Engineer: The site on the bifunctional protein PyrR, from a Deltaproteobacteria bacterium, mixes greasy side chains with charged ones and exposed backbone. How can a nanobody cover the greasy parts without leaving polar groups buried and unpaired?

The target sequence is: MTTEKQLLLGKDDLAKAMTRMAHELIEKAGKVDDLALIGIRSRGVHIARRLARKIEELTKQTPPVGIIDVTLFRDDRPRDQTSAPAVAGEISVTVENKIAVLVDDVIFRGRTIRAAMEAVERLGHSNRILLVVLIDRGSRELPIRADIIGRNVEASDTQRVNVLLEESDGIDQVVVTPWDSRNVN

The starting nanobody is: QVQLVESGGGLVQAGGSLKVSCAASGRTSSIFAMAWFRQAPGKEREFVSGITRSGITDYADSVKGRFTISRDNTKNTVSLQMDSLKPEDTAVYYCAASTAAIIFLWLASQYAYWGQGTQVTVSS

Backbone model:
């Protein structure tokens, strides 16, 4: 077990992953006009925006990018009831008859993903929902896998995978750090 | 029920700076995002900038790099700092607020609450 910060992906690795993920997404969609990207949390939004820019470079078409904040359903908190996030009734035009693409940085437990899926269903009738993540940390507890994965990473219960992005953190990298719950106050 | 009040509009010379602010009152705990839209005479209302409760921002391409949106959650106030103003920035600036859990910040139809607007005039 390591007690030190470990670099998994540098800036060039992240750029290559973004390009491959954009190509995979274009292939799965068939038409870029059919895509609506929905970023989860701040880093999921940054990833979605990068994917949209790459898709524009490759196809001359830019899918819309939406934002979901499911902080009430964050994976690292006790489940807070059966209530779903509030959904405005007027945003369905952007996902109606489209492929709704949920974008996140790291998949962990799935509570966030389930809440996001429910919110998308309330927005309107999407043709499909896809899940795209930069990192899948190999969770054995989830029956859910992403449709497009930037990198598979094995992380133990005593480790945390951190995605850092220029937009929020000033640097592009993915690191694994120790996570010792005995020292948390 | 949320009420929005804009302030800070006025007349400014091209190249100058101006700060507009929007104060939210009422049931503000349900606000997920706030944004600025603007409407010039004879034009459709257009998105300027938006910010979520968690601090995710977006900007129209025409203002990116010149305008900065900020939010003070303790006072429920959103401000737009406008630098390097141009005559084409002349418009009525509207504050808007949304309670939607999923938002496309630029999409006006997602905003249930709107202010009355504040005039910004940039002279050449």
């Amino acid at each position: 077990m390591t007690t030190e910060k470990q670099l998994l992906l540098g800036k060039d690795d992240l750029a290559k992953a973004m390009t491959r993920m954009a190509h995979e997404l274009i292939e799965k969609a068939g038409k870029v006009d059919d895509l609506a990207l929905i970023g989860i949390r701040s880093r999921g939004v940054h990833i979605a925006r990068r994917l949209a820019r790459k898709i524009e470079e490759l196809t001359k078409q830019t899918p819309p990018v939406g934002i979901i904040d499911v902080t009430l359903f964050r994976d690292d908190r006790p489940r807070d009831q059966t209530s779903a996030p509030a959904v405005a009734g007027e945003i369905s035009v952007t996902v109606e008859n489209k492929i709704a693409v949920l974008v996140d940085d790291v998949i962990f437990r799935g509570r966030t993903i389930r809440a996001a899926m429910e919110a998308v269903e309330r927005l309107g009738h999407s043709n499909r929902i896809l899940l795209v993540v930069l990192i899948d940390r190999g969770s054995r507890e989830l029956p859910i896998r992403a449709d497009i994965i930037g990198r598979n990473v094995e992380a133990s219960d005593t480790q945390r995978v951190n995605v850092l992005l220029e937009e929020s953190d000033g640097i592009d990298q993915v690191v694994v750090t120790p996570w010792d719950s005995r020292n948390v106050n | 029920q949320v009420q929005l009040v804009e302030s800070g509009g006025g007349l400014v010379q091209a190249g100058g700076s101006l700060k507009v602010s929007c104060a939210a009152s009422g049931r503000t705990s349900s606000i997920f995002a706030m944004a600025w839209f603007r409407q010039a005479p004879g034009k459709e209302r257009e998105f300027v900038s938006g910010i979520t409760r968690s601090g995710i921002t977006d900007y129209a391409d025409s203002v990116k790099g010149r305008f900065t949106i900020s939010r003070d959650n303790t006072k429920n106030t959103v401000s737009l700092q406008m630098d390097s103003l141009k005559p084409e920035d002349t418009a009525v600036y509207y504050c808007a607020a949304s309670t939607a859990a999923i938002i496309f910040l630029w999409l006006a139809s997602q905003y249930a609450y709107w202010g009355q607007g504040t005039q910004v005039t940039v002279s050449s």

Analyst: All structures and binding outcomes here are predictions from modeling, not measurements. Numbering is sequential along each chain, not an antibody scheme. The binder begins with CDR2 against the target's Ser42, Val45, Arg49 and Ile67, and CDR3 across the neighboring strands and the loop around target Ile91.

Engineer: The first variant makes D58Q in CDR2, with A101W and I103Q in CDR3. Binder Asp58 grazes target Arg49, Ala101 rests on target Pro85, and Ile103 shares a backbone hydrogen bond with target Ile67. What happens?

Analyst: The combination is computed to be strongly unfavorable, with no reliable pose. Lost charge, added bulk or a polar group in a greasy area could each be responsible.

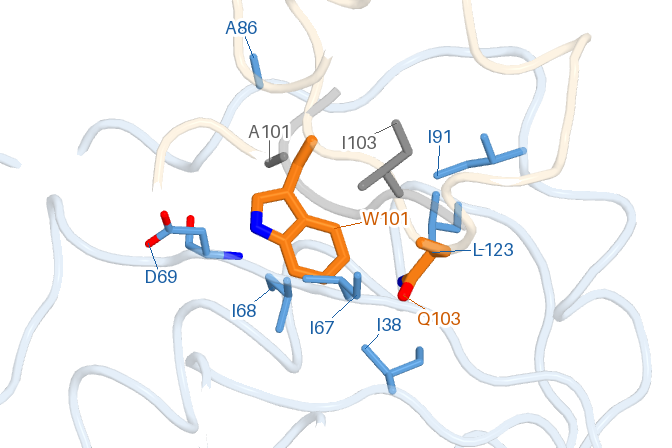
A101W and I103Q overlaid on the earlier pose near target Ile67, Asp69 and Ile91, with old side chains gray, new ones orange and target residues blue. These views use one predicted model apiece and draw its polar contacts as dashes; the discussion ignores those that don't recur across predictions.

Engineer: Back on the starting design, what about Q110D? This CDR3 glutamine lies against target Ile91.

Analyst: That swap is computed to be very unfavorable, and the model finds no convincing placement. In this setting, an acid may sit poorly near target Glu90.

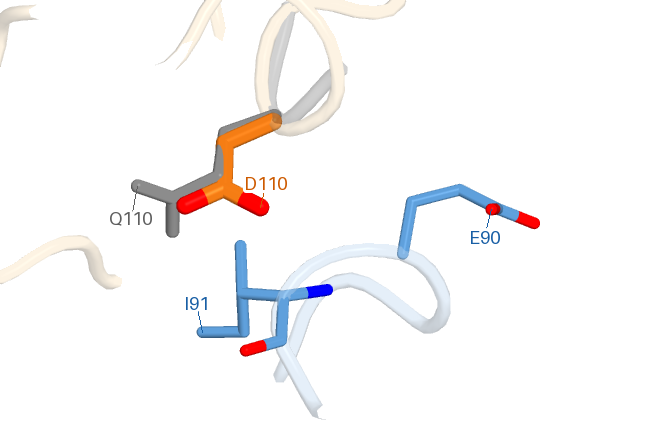
Q110D overlaid on the earlier pose, beside target Glu90 and Ile91.

Engineer: Take F32H, T52M and L105Y. Phe32 in CDR1 has no consistent partner, while Thr52 in CDR2 and Leu105 in CDR3 both touch target Ile67.

Analyst: Together they are computed to be highly unfavorable, leaving the pose uncertain. Larger side chains might crowd target Ile67, but no single swap can be blamed.

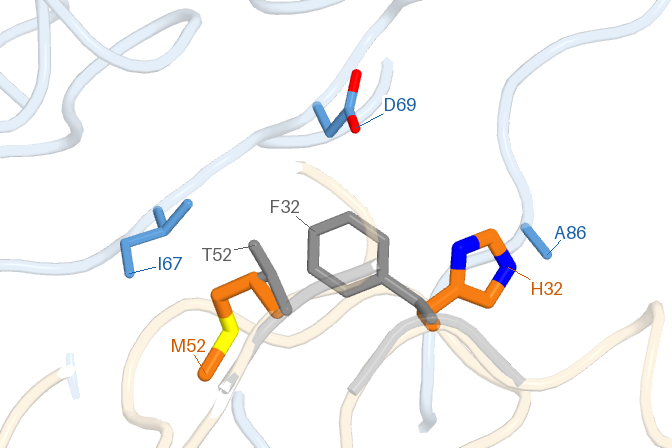
F32H and T52M overlaid on the earlier pose, near target Ile67, Asp69 and Ala86.

Engineer: And D58E, where the binder's aspartate only brushes target Arg49?

Analyst: This is computed to be favorable and becomes the best design so far. Binder Glu58 forms a salt bridge with that arginine. The extra methylene probably brings the same negative charge within reach.

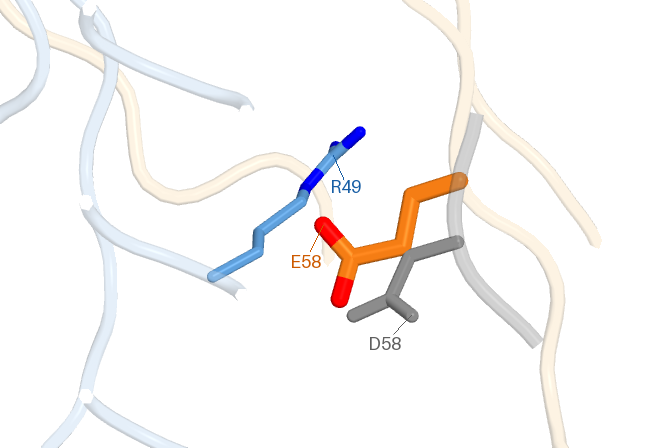
D58E beside target Arg49.

Engineer: On that background come A100L, L105M, L107S and Q110D, all in CDR3. Leu105 touches target Ile67 and Leu107 skims target Thr94. Ala100 and, in this model, Gln110 have no lasting contacts.

Analyst: The set is computed to be favorable, so all four carry forward. Binder Leu100 meets target Val87, and Asp110 hydrogen-bonds to target Ser92. Met105 only grazes target Arg49 and Ile67, Ser107 has no steady partner, and binder Ser109 leaves target Glu90. The new packing and hydrogen bond may explain the gain. Since Q110D alone was unfavorable earlier, its effect seems to depend on its neighbors.

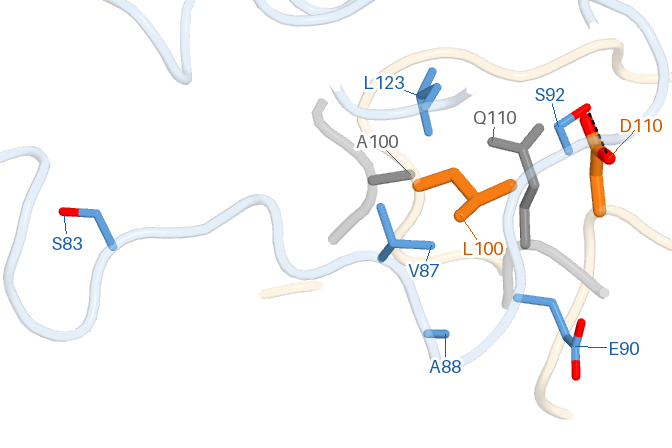
A100L and Q110D near target Val87, Glu90 and Ser92.

Engineer: What does W106R do? The CDR3 tryptophan leans on target Pro64.

Analyst: It is computed to be favorable, and it stays. Yet binder Arg106 makes no persistent contact with the target, so the contacts don't explain the improvement.

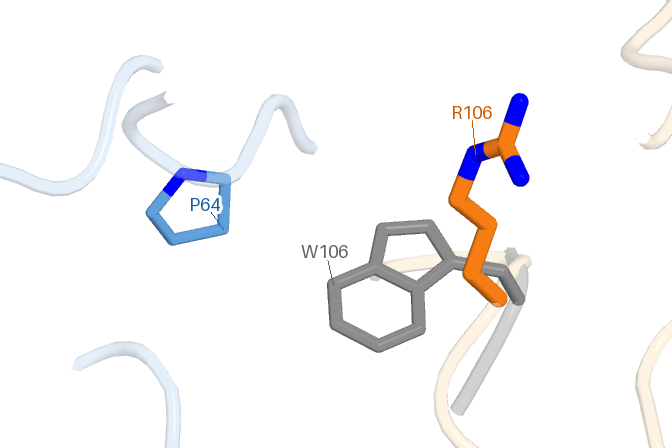
W106R near target Pro64.

Engineer: Consider R53T in CDR2, plus T99D and A101I in CDR3. Arg53 and Thr99 lack regular partners. Ala101 now touches target Phe73 and shares a backbone hydrogen bond with target Asp69.

Analyst: This variant is computed to be favorable and is the new best design so far. Binder Ile101 packs against target Val70 and Ile91, and its backbone pairs with target Glu90 instead. Binder Thr52 and Ser54 gain hydrogen bonds to target Asp69, while binder Phe32 leaves target Ile67, Ile68 and Asp69. Thr53 and Asp99 only brush target Asp69 and Glu90, respectively. The rearrangement plausibly suits both loops, though no swap is isolated.

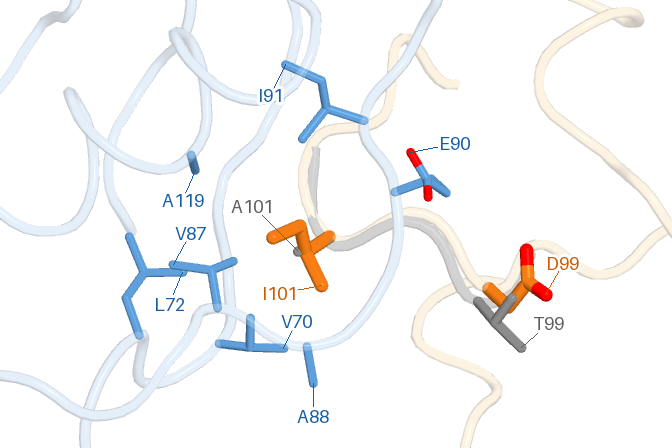
A101I and T99D near target Val70, Glu90 and Ile91.

Engineer: How about D99E, L100E, I102T and F104M in CDR3? Asp99 grazes target Glu90, and Leu100 covers target Glu90 through Ser92. Ile102 nestles among target Ile38, Ile68 and Ile91, its backbone bonded to target Ser92. Phe104 spreads over target Ala36, Pro64 through Gly66, Ser92, Thr94 and Val95.

Analyst: These are computed to be severely unfavorable, and no dependable pose emerges. Stripping hydrophobic surface while adding charge near target Glu90 is a likely cause.

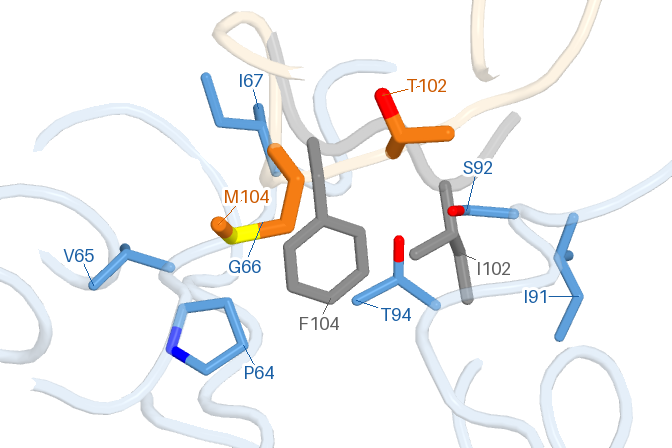
F104M and I102T overlaid on the earlier pose, near target Pro64, Val65, Ile91 and Thr94.

Engineer: Suppose D99T, L100A, I101A and D110Q restore the starting residues. Asp99 and Leu100 sit by target Glu90, Ile101 pairs with its backbone and touches target Val70 and Ile91, and Asp110 bonds to target Ser92.

Analyst: The reversion is computed to be markedly unfavorable. The pose shifts, binder Ala101 returns to target Asp69 and Phe73, and binder Thr52 and Ser54 lose their bonds to that aspartate. Ala100 keeps only target Ile91, Thr99 skims target Pro85 and Ala86, and Gln110 bonds to target Thr94. This suggests that CDR3's placement affects what CDR2 can reach.

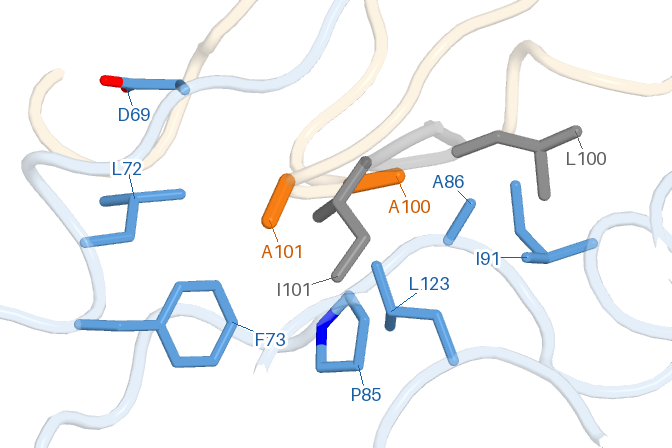
I101A and L100A near target Asp69, Phe73 and Ile91.

Engineer: What of L100Y alone, replacing the leucine on target Glu90, Ile91 and Ser92?

Analyst: By a wide margin, it is computed to be unfavorable. Binder Tyr100 touches target Glu90 and Ile91 and bonds to the glutamate's backbone, while binder Ile102 and Phe104 gain hydrophobic contacts. But binder Ile101 loses its backbone bond to target Glu90, and binder Thr52 leaves target Asp69. The ring seems to add contacts at the expense of more valuable ones.

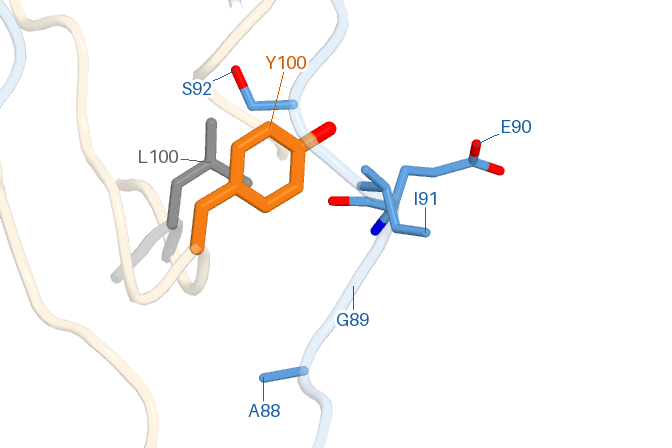
L100Y beside target Glu90, Ile91 and Ser92.

Engineer: Another variant combines F32I, S54Q, I102M and D110G. Phe32 now touches target Val70, and Ser54 bonds to target Asp69. Ile102 sits among the target's isoleucines and, like Asp110, bonds to target Ser92.

Analyst: The result is computed to be deeply unfavorable. Binder Met102 reaches target Ile38, Ile68 and Leu123 but lacks the backbone bond. Ile32, Gln54 and Gly110 make only glancing contacts, and binder Thr52 loses target Ile67 and Asp69. The damage is probably spread across the loops.

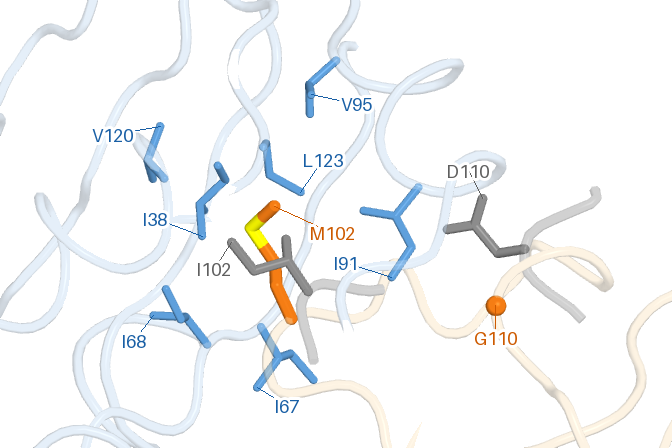
I102M and D110G near target Ile38, Ile68, Ile91 and Leu123.

Engineer: And L100M, again at the leucine spanning target Glu90 through Ser92?

Analyst: This one is computed to be unfavorable, though less so than tyrosine. Binder Met100 keeps only target Glu90, and binder Thr52 and Ser54 lose their bonds to target Asp69. Leucine's compact branch may seat the loop better than a flexible chain or a ring.

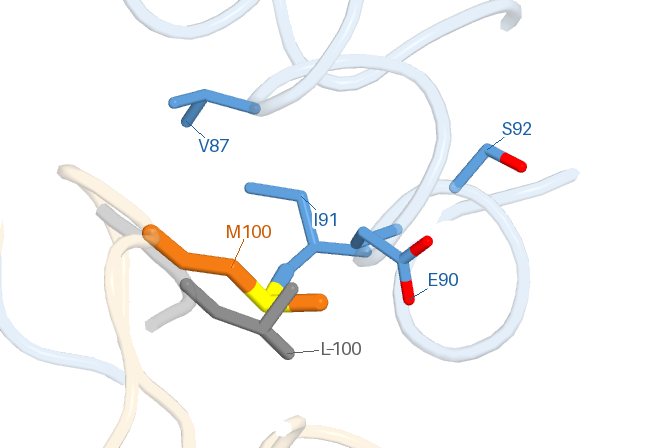
L100M near target Glu90, Ile91 and Ser92.

Engineer: What about I102L? The binder's isoleucine contacts target Ile38, Ile68 and Ile91 and pairs with the backbone of target Ser92.

Analyst: Even this isomer is computed to be strongly unfavorable, with no trustworthy pose. Isoleucine branches nearer the backbone, which favors an extended chain and may fit this pocket more closely. Hydrophobicity alone appears insufficient.

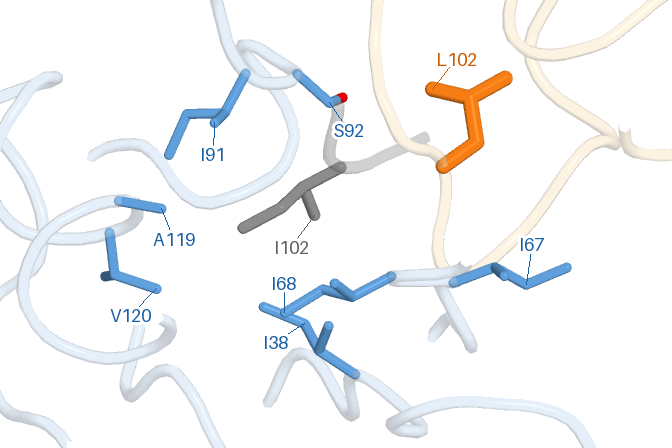
I102L overlaid on the earlier pose, among target Ile38, Ile68, Ile91 and Ser92.

Engineer: Then F104Y, where the binder's ring lies between the target's Pro64 to Gly66 stretch and Ala36, Ser92, Thr94 and Val95?

Analyst: The added hydroxyl is computed to be very unfavorable. The binder adopts a different pose, with Tyr104 against target Ile68, Asp69 and Gly89, bonding to the aspartate's backbone. The original pocket presumably lacks room or a partner for the hydroxyl.

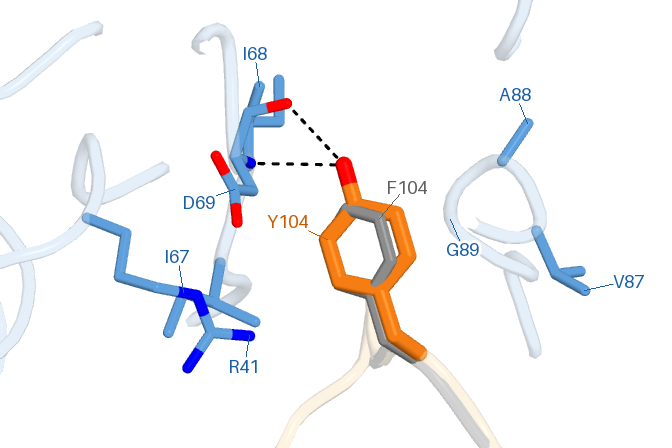
F104Y near target Ile68, Asp69 and Gly89, with the old binder overlaid on the new pose.

Engineer: How does D110N fare, given the aspartate's hydrogen bond to target Ser92?

Analyst: It is computed to be sharply unfavorable. Binder Asn110 holds no steady contact, Leu100 slips off target Ser92, and Ile101 loses its backbone bond to target Glu90. With the loop arranged this way, a carboxylate may accept the serine's hydrogen bond better than an amide.

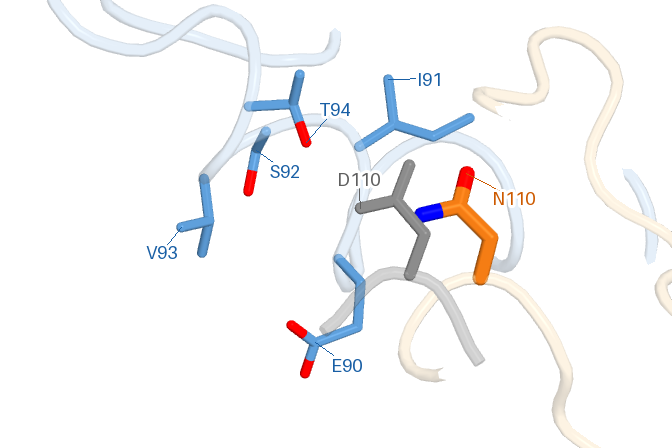
D110N near target Glu90, Ser92 and Thr94.

Engineer: Now E58D, L100S, I101A and D110Q. Glu58 bridges to target Arg49, Leu100 and Ile101 grip the loop around target Ile91, and Asp110 bonds to target Ser92.

Analyst: The group is computed to be heavily unfavorable. The pose shifts, the salt bridge disappears, and binder Ser100 and Gln110 merely brush the target. Ala101 returns to target Asp69 and Phe73, and binder Ile102 loses its backbone bond to target Ser92. Several supports go at once, so the loss is probably shared.

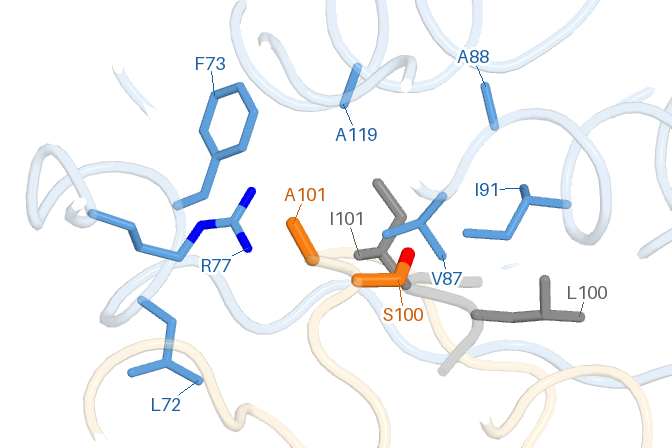
I101A and L100S near target Phe73, Val87 and Ile91.

Engineer: Which design comes out best overall?

Analyst: The one carrying R53T, D58E, T99D, A100L, A101I, L105M, W106R, L107S and Q110D. It is predicted to bind far better than the start, with a confidently modeled interface.

Its sequence is: QVQLVESGGGLVQAGGSLKVSCAASGRTSSIFAMAWFRQAPGKEREFVSGITTSGITEYADSVKGRFTISRDNTKNTVSLQMDSLKPEDTAVYYCAASDLIIIFMRSASDYAYWGQGTQVTVSS

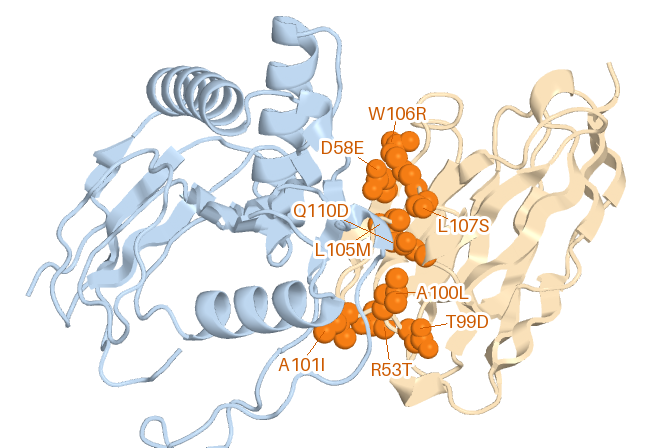
The final complex, with the target pale blue, the binder pale orange and side chains that differ from the start as orange spheres.

Engineer: So what does this target want from a binder?

Analyst: The predictions favor a precisely shaped hydrophobic CDR3. Binder Leu100 and Ile101 cover the loop around target Ile91, Ile102 fits among target Ile38, Ile68 and Ile91, and Phe104 supplies a plain aromatic ring near target Val65 and Val95. The backbones of binder residues 101, 102 and 103 pair with target Glu90, Ser92 and Ile67, respectively.

Around that core, they favor an acid at binder 58 long enough to reach target Arg49, small hydroxyl side chains at 52 and 54 for target Asp69, and Ile56 against the target's helix. Binder Asp110 suits target Ser92, but only with the remodeled CDR3.

They disfavor tyrosine or methionine at binder 100, leucine at 102, a hydroxyl on the ring at 104 and asparagine at 110. Here even conservative swaps can be costly, and a new contact seems a poor trade when it disrupts backbone pairing or draws CDR2 away from target Asp69.